Scientist: The target is restriction endonuclease subunit S from Bacteroides, or possibly one domain of it: MAKQLYDYWFVQFDFPNKDGKPYKSSGGEMVWNEKLKRMIPKEWTNANIYQLASISKETVNPQAQPNELFKHYSLPEYDKTGTYAEEYGIDIQSAKFIVTNNCILVSKLNPWTSRVICGNRGSNQICSTEFVVWNPASLKTKGFLFMLAKSAKFIEYCTQGATGTSHSHRRINPELMMKFDFPYNSEIAIKFSLLIENIIVHLHNNIAQLKVLTKQRDELLPLLMNGQITIE

The starting design is an 83-residue minibinder: PSVNEEGDRIYIRVQEEGKVTEEILEELRSYARKAREAIRKGELSPAEKKDALGIISNLIWQLEQFPNAEEVVKELKRIKEEA

Backbone model:
């Protein structure tokens, strides 16, 4: 639903006009934008991600705090659960980027996989350096940025800009990622972000609940099954 | 192995080890010399050159967090400027 709403407003340009009707379908004026090489709504502009967010490269060495429990966003854990794993600092081998609850994490590795995370509430969050950490300039447009990062055109841009010698290790340069150009109107992006805010909150809550239920299942299954093997 | 395969291998090694050892620095210096030569001589196809510059850019991004790699980072930046 959030992706369909994003496409409706920002690809089809049928966001509500002043009368609450779909802008383009109701005859809203479209003008040629030379930078984007496409028709966009008259009062929209081209923008790039640097105008809405910055990159954080602040790091921590988790092994310097070996008994500290970190919430670690890694690519394997994202592929498994969509969120972080809890790991002690002694078990985390390399420097990681610091993550806050305002961040959006966007994988630069194999961009066609579309790995995008909003930071959770709480402390001690860190992520793989394969994530680019976006700090939104405004929380009012964070929801738009999250859906932009998941959008087809952004994924295509990053995939075309990705480099490397094998299909499994292609990366877009983070500075090139942030130069992605898109049609933008801040008022419409803010309205969109308000509409999907509850969806993002529900997503975080559902992932957290699934993590708790999975842990409870894993703790109970050995007791019920007698002989579960957990050797890696 | 190609110069681009060498660059990718070094990137992965630094990521896995989380540090830039003296051995890794020597590999980076050797890689930088080979990459500069390959680009300068025009030995790379257009696609291989795009990958070479992308790998160099990703190494610069990674290595900027390691103060002991500063001189190699400057070399890699020079290769990009000359290309």

Where do they meet?

Colleague: Mostly on target loops, around K57, K108, S128 to E130 and the stretch from T163 to N173, which leads into a helix at P174. The binder faces them with helices 1 and 3. Every structure and change in binding here is computed, with no measurement to confirm it.

Scientist: The first step is Q15I, in helix 1. Would the binder be predicted to bind better or worse?

Colleague: Far worse. Q15 rests against the target's E130, and with isoleucine no reliable binding arrangement emerges. A branched hydrocarbon probably suits that polar spot poorly.

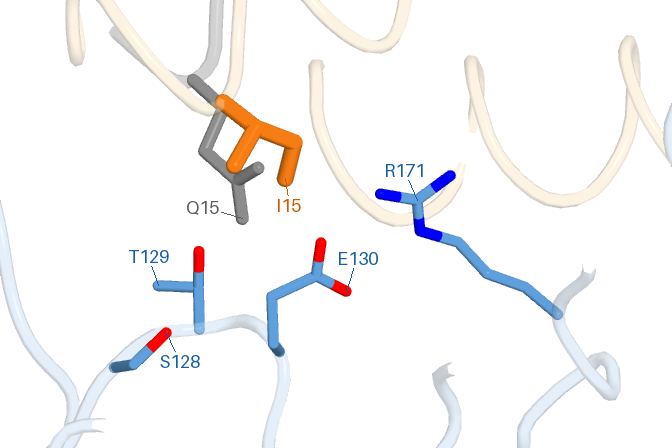
Q15I near target S128, T129, E130 and R171, with the old side chain gray, the new one orange and target residues blue. Each close-up shows one of several predicted models, with close polar atoms joined by dashes; the discussion ignores those that don't recur across predictions.

Scientist: Is the Q15N variant expected to bind worse?

Colleague: Yes, far worse. The contact with target E130 again gives way to an uncertain placement of the binder. Asparagine keeps the amide but is one carbon shorter, so reach seems to matter too.

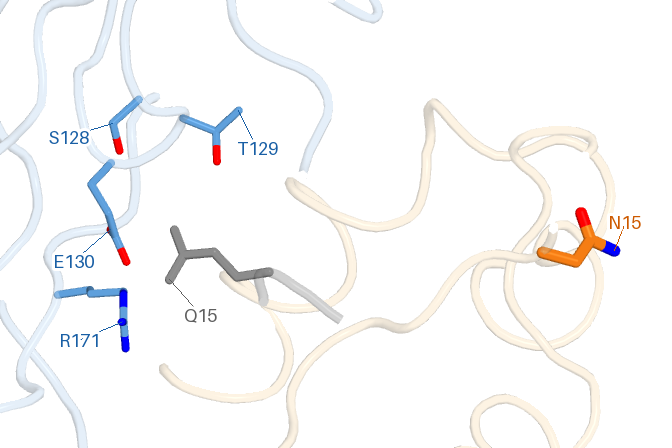
Q15N laid onto the parent's pose, near target S128, T129, E130 and R171.

Scientist: With Y11E and E17Q together, would the modelled binder lose grip?

Colleague: Yes, its grip would loosen greatly. In helix 1, Y11 hydrogen-bonds to target K108 and lies against R171, while E17 only grazes target Q93. The variant finds no convincing position. Losing the tyrosine is the likelier cause, but this step cannot separate the edits.

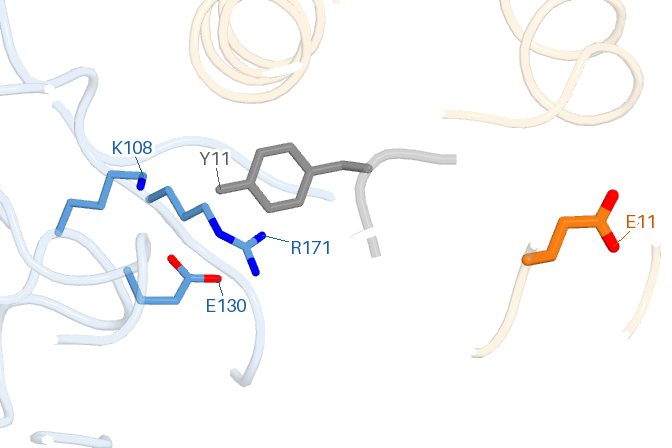
Y11E laid onto the parent's pose, near target K108, E130 and R171.

Scientist: Assess whether I12E damages predicted binding.

Colleague: It doesn't; binding improves. I12, in helix 1, leans on target H169. Glutamate keeps that contact and adds a salt bridge to target R171, which plausibly outweighs the binder's I55 slipping off target G164. I12E enters the parent sequence, the best so far and the base for further edits.

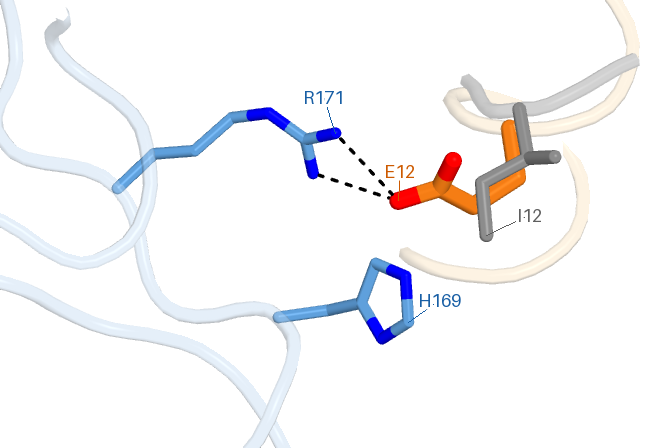
I12E beside target H169 and R171.

Scientist: Which direction does computed binding move with Q15E?

Colleague: Downward. In this parent, Q15 hydrogen-bonds to target T129 as well as touching E130. Glutamate keeps both contacts but puts a negative charge beside E130, so repulsion is the likely cost.

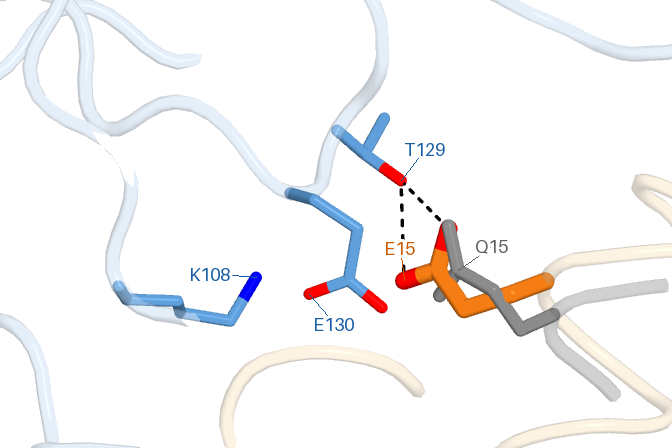
Q15E near target K108, T129 and E130.

Scientist: Is N58S, in helix 3, something I'd regret ordering, binding-wise?

Colleague: Not really; predicted binding is about unchanged. N58 only brushes target T163 and R171 to N173, and serine brushes just R171, so there seems little to lose. The binder's Y11 gains contacts with target E130, and its D51 with G164, without clear benefit. The parent sequence keeps N58.

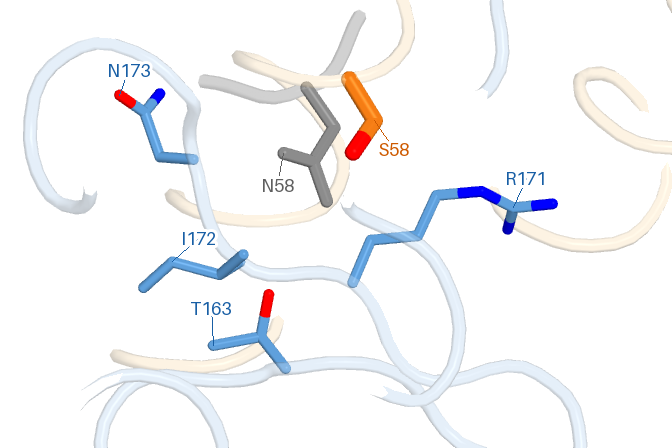
N58S near target T163, R171, I172 and N173.

Scientist: Would it bind better or worse after Y11D?

Colleague: Far worse, by prediction. Aspartate trades the ring's packing on target R171 for a salt bridge. Meanwhile, binder K50 leaves target T163, and binder D51 loses its hydrogen bond to the G164 backbone. A charge pair apparently cannot replace the broad aromatic surface here.

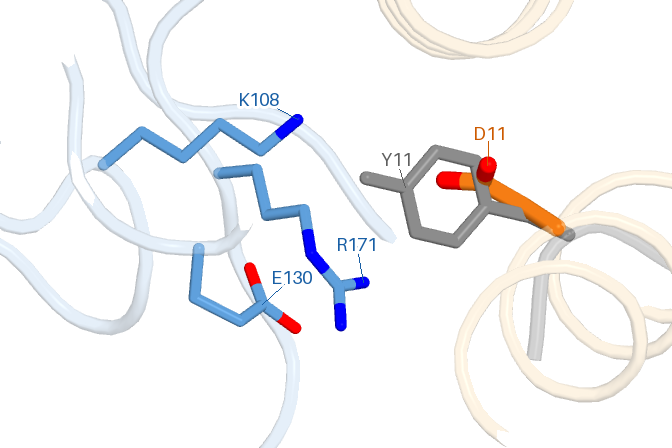
Y11D near target K108, E130 and R171.

Scientist: Is the variant with D51E and S57A, both in helix 3, expected to bind worse?

Colleague: No, better. The longer E51 keeps aspartate's salt bridge to target R170 and hydrogen bond to the G164 backbone, and also rests on T163. Where binder S57 lay against target N173, A57 makes a backbone hydrogen bond to it. Elsewhere, binder D8 settles on G164 and N58 hydrogen-bonds to T163, while K50 loses its contacts with target Q160 and T163. Neither edit can be credited alone, and both join the parent sequence.

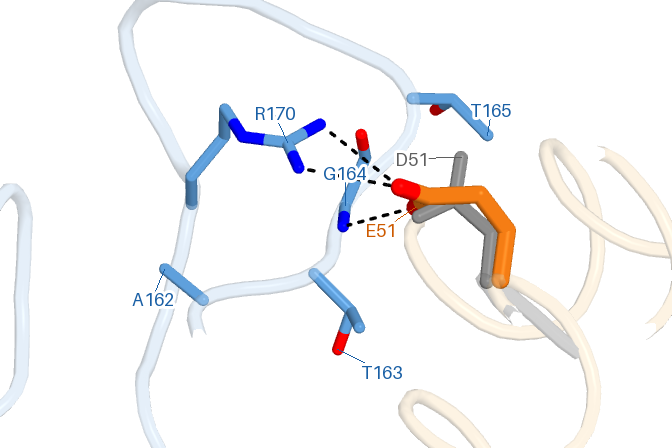
D51E near target A162 to T165 and R170.

Scientist: If a variant with D8K and E51M were made, would it lose grip?

Colleague: Yes, the predicted grip loosens drastically, leaving no dependable pose. D8, in helix 1, lies on target G164 and T165 and hydrogen-bonds to T165, while E51 holds G164 and R170. Removing two acids and adding a lysine probably suits this arginine-bearing loop badly, though each edit's share is unknown.

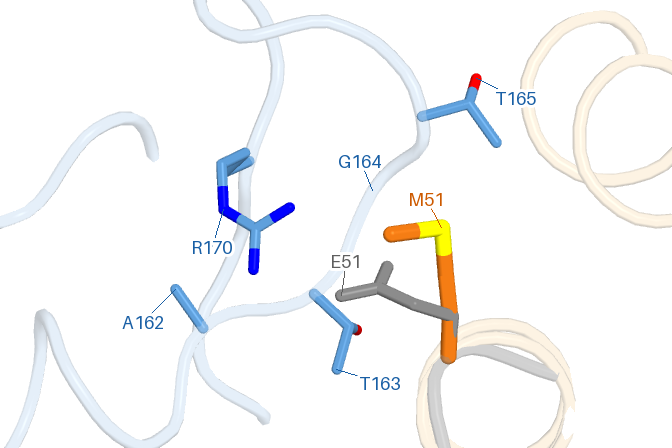
E51M laid onto the parent's pose, near target A162 to T165 and R170.

Scientist: Assess whether the binder edit I55V damages modelled binding.

Colleague: It does; binding suffers. This helix 3 isoleucine lightly touches target T163 to T165, and the smaller valine reaches only T163. It may fill the space less well, but such faint contacts don't fully explain the drop.

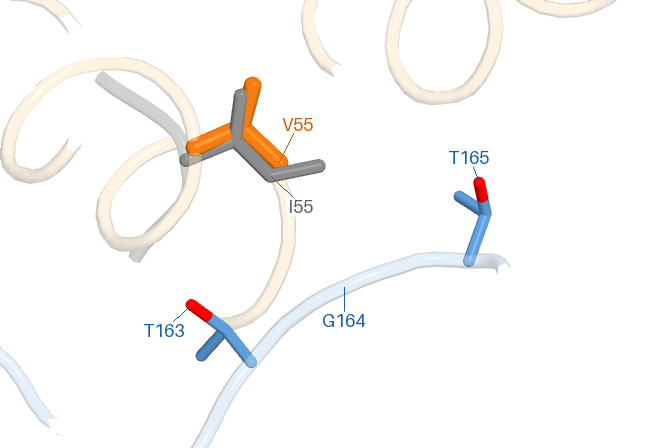
Binder I55V near target T163, G164 and T165.

Scientist: Which direction does predicted binding move with W61M?

Colleague: Sharply downward. W61, in helix 3, spreads across the target's I55, K57, P174 and E175, and its backbone hydrogen-bonds to K57. Methionine loses the I55 contact and that bond. Binder Y11 regains its bond to target K108, but a slim, flexible chain seems a poor substitute for the wide ring.

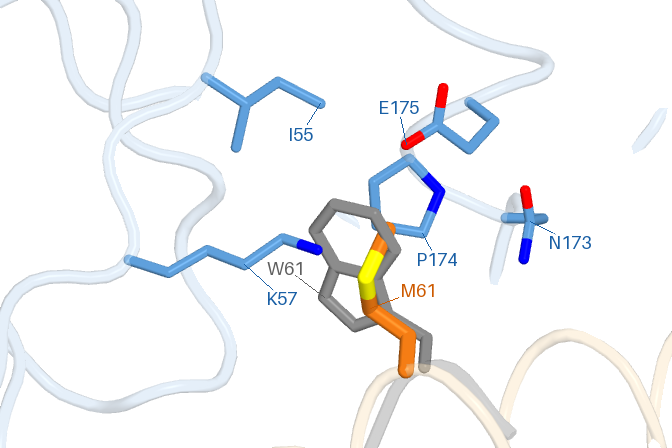
W61M against target I55, K57, N173, P174 and E175.

Scientist: Would I regret ordering Q65L, binding-wise?

Colleague: No, it is predicted to improve binding. Q65, in helix 3, merely skims target T59, F97 and T129. Leucine nestles against F97, T129 and K57, probably burying the aromatic ring and the lysine's hydrocarbon stem. Binder Y11 and Q62 also gain hydrogen bonds to target K108, and Q62 another to T129. The parent sequence takes up Q65L.

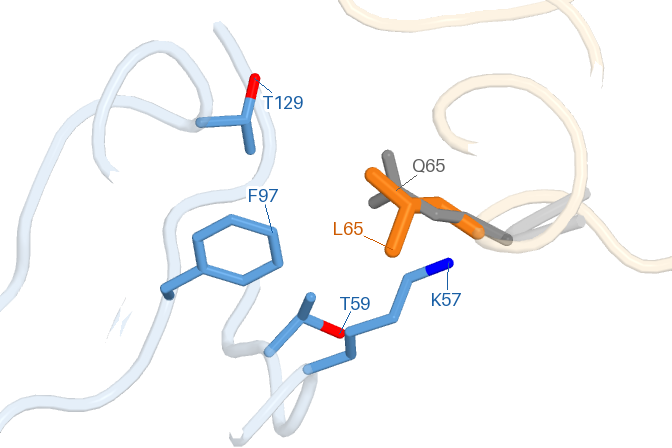
Q65L near target K57, T59, F97 and T129.

Scientist: Would it bind better or worse after D8G?

Colleague: Neither; the prediction is similar. Glycine gives up D8's packing on target G164 and T165 and its hydrogen bonds to T165, while binder I55 gains packing on G164. That may compensate, or those bonds may be worth little. D8 stays in the parent sequence.

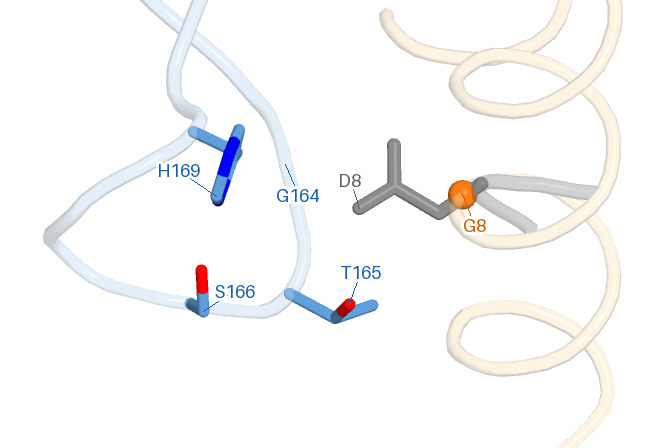
D8G near target G164, T165, S166 and H169.

Scientist: Is the G18N variant predicted to bind worse?

Colleague: Yes, far worse. G18 sits in a binder loop, just grazing target S94, and with asparagine the binder has no trustworthy placement. That slight contact doesn't explain it; perhaps the loop needs glycine's backbone freedom or small size.

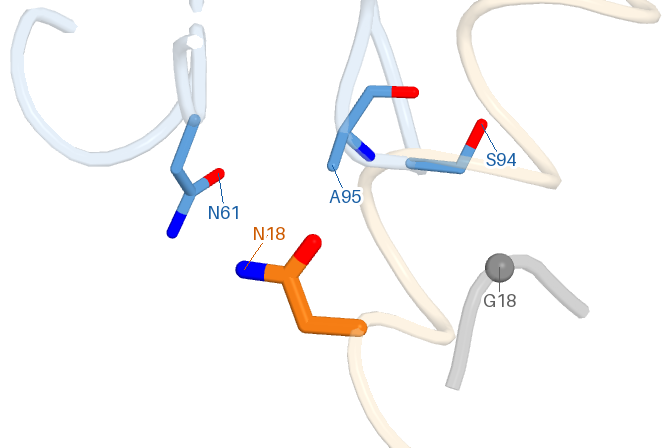
G18N laid onto the parent's pose, near target N61, S94 and A95.

Scientist: With Q15A and N58W, would the modelled grip weaken?

Colleague: Yes, greatly. Alanine loses Q15's contacts with target T129 and E130. W58 keeps asparagine's hydrogen bond to target T163, adds one to the R171 backbone, and lies on T163, G164 and R171. But the binder shifts, and its D8, E12 and W61 lose packing on target G164, H169 and E175, respectively. Either edit could be responsible, and new local contacts clearly don't guarantee a better interface.

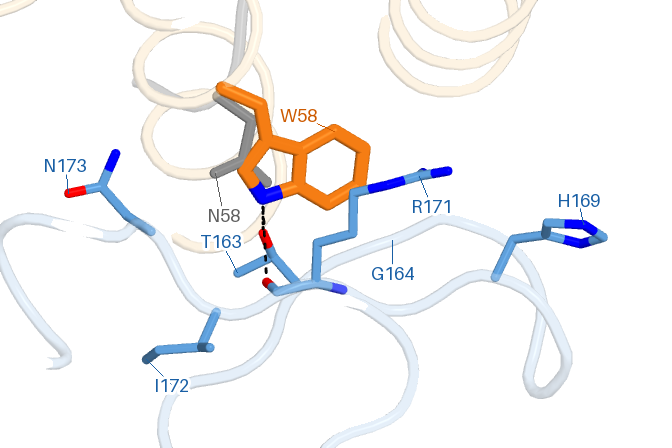
N58W near target T163, G164, H169, R171, I172 and N173.

Scientist: Assess whether K50R damages computed binding.

Colleague: It doesn't; binding is about stable. Either side chain at this helix 3 position hardly reaches target T163, and both are positive, which may be why little changes, although binder E51 loses packing on target G164. The parent sequence keeps K50.

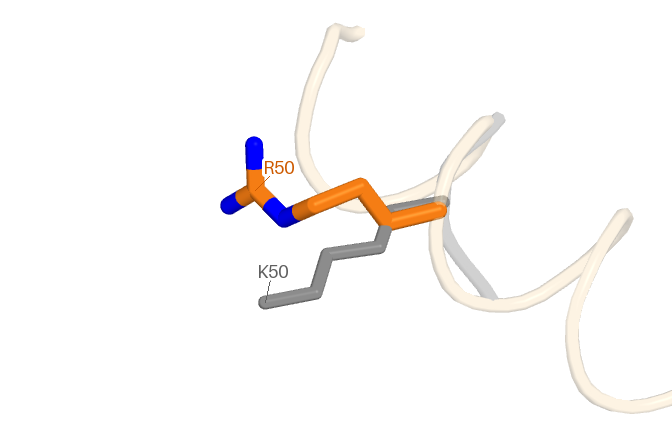
K50R, with no target residue close enough to be drawn.

Scientist: Which design comes out best overall?

Colleague: The one carrying I12E, D51E, S57A and Q65L, predicted to bind far better than the start, with a confidently modelled interface: PSVNEEGDRIYERVQEEGKVTEEILEELRSYARKAREAIRKGELSPAEKKEALGIIANLIWQLELFPNAEEVVKELKRIKEEA

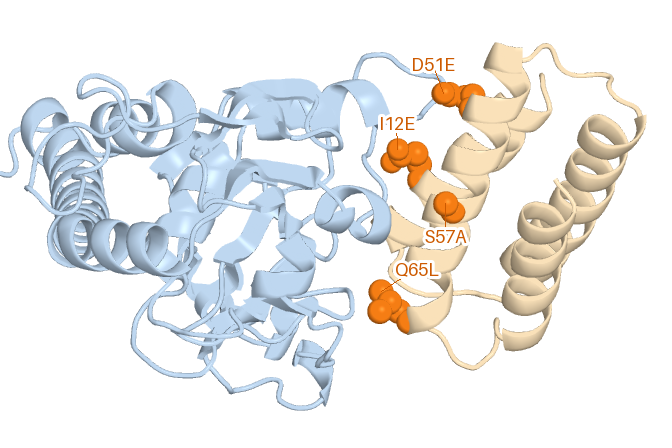
The final complex, target pale blue and binder pale orange, with side chains that differ from the start as orange spheres.

Scientist: So what does this target want from a binder?

Colleague: The predictions favor acids facing its arginines: binder E12 at R171, and E51 at R170, though E51's benefit appears only together with A57. They favor large rings, with binder Y11 at target K108 and R171, and W61 across target I55, K57 and P174. A hydrophobic L65 suits the patch by target F97, and a neutral, full-length Q15 suits T129 and E130. Binder Q62 and E64 add polar links to target K108 and K57, but are never varied.

Binder positions 8, 50 and 58 tolerate glycine, arginine and serine, respectively, in the parents where they are tried. The predictions argue against replacing either ring with a smaller side chain, shortening Q15 or making it hydrophobic or acidic, trimming the binder's I55, and putting asparagine in place of G18.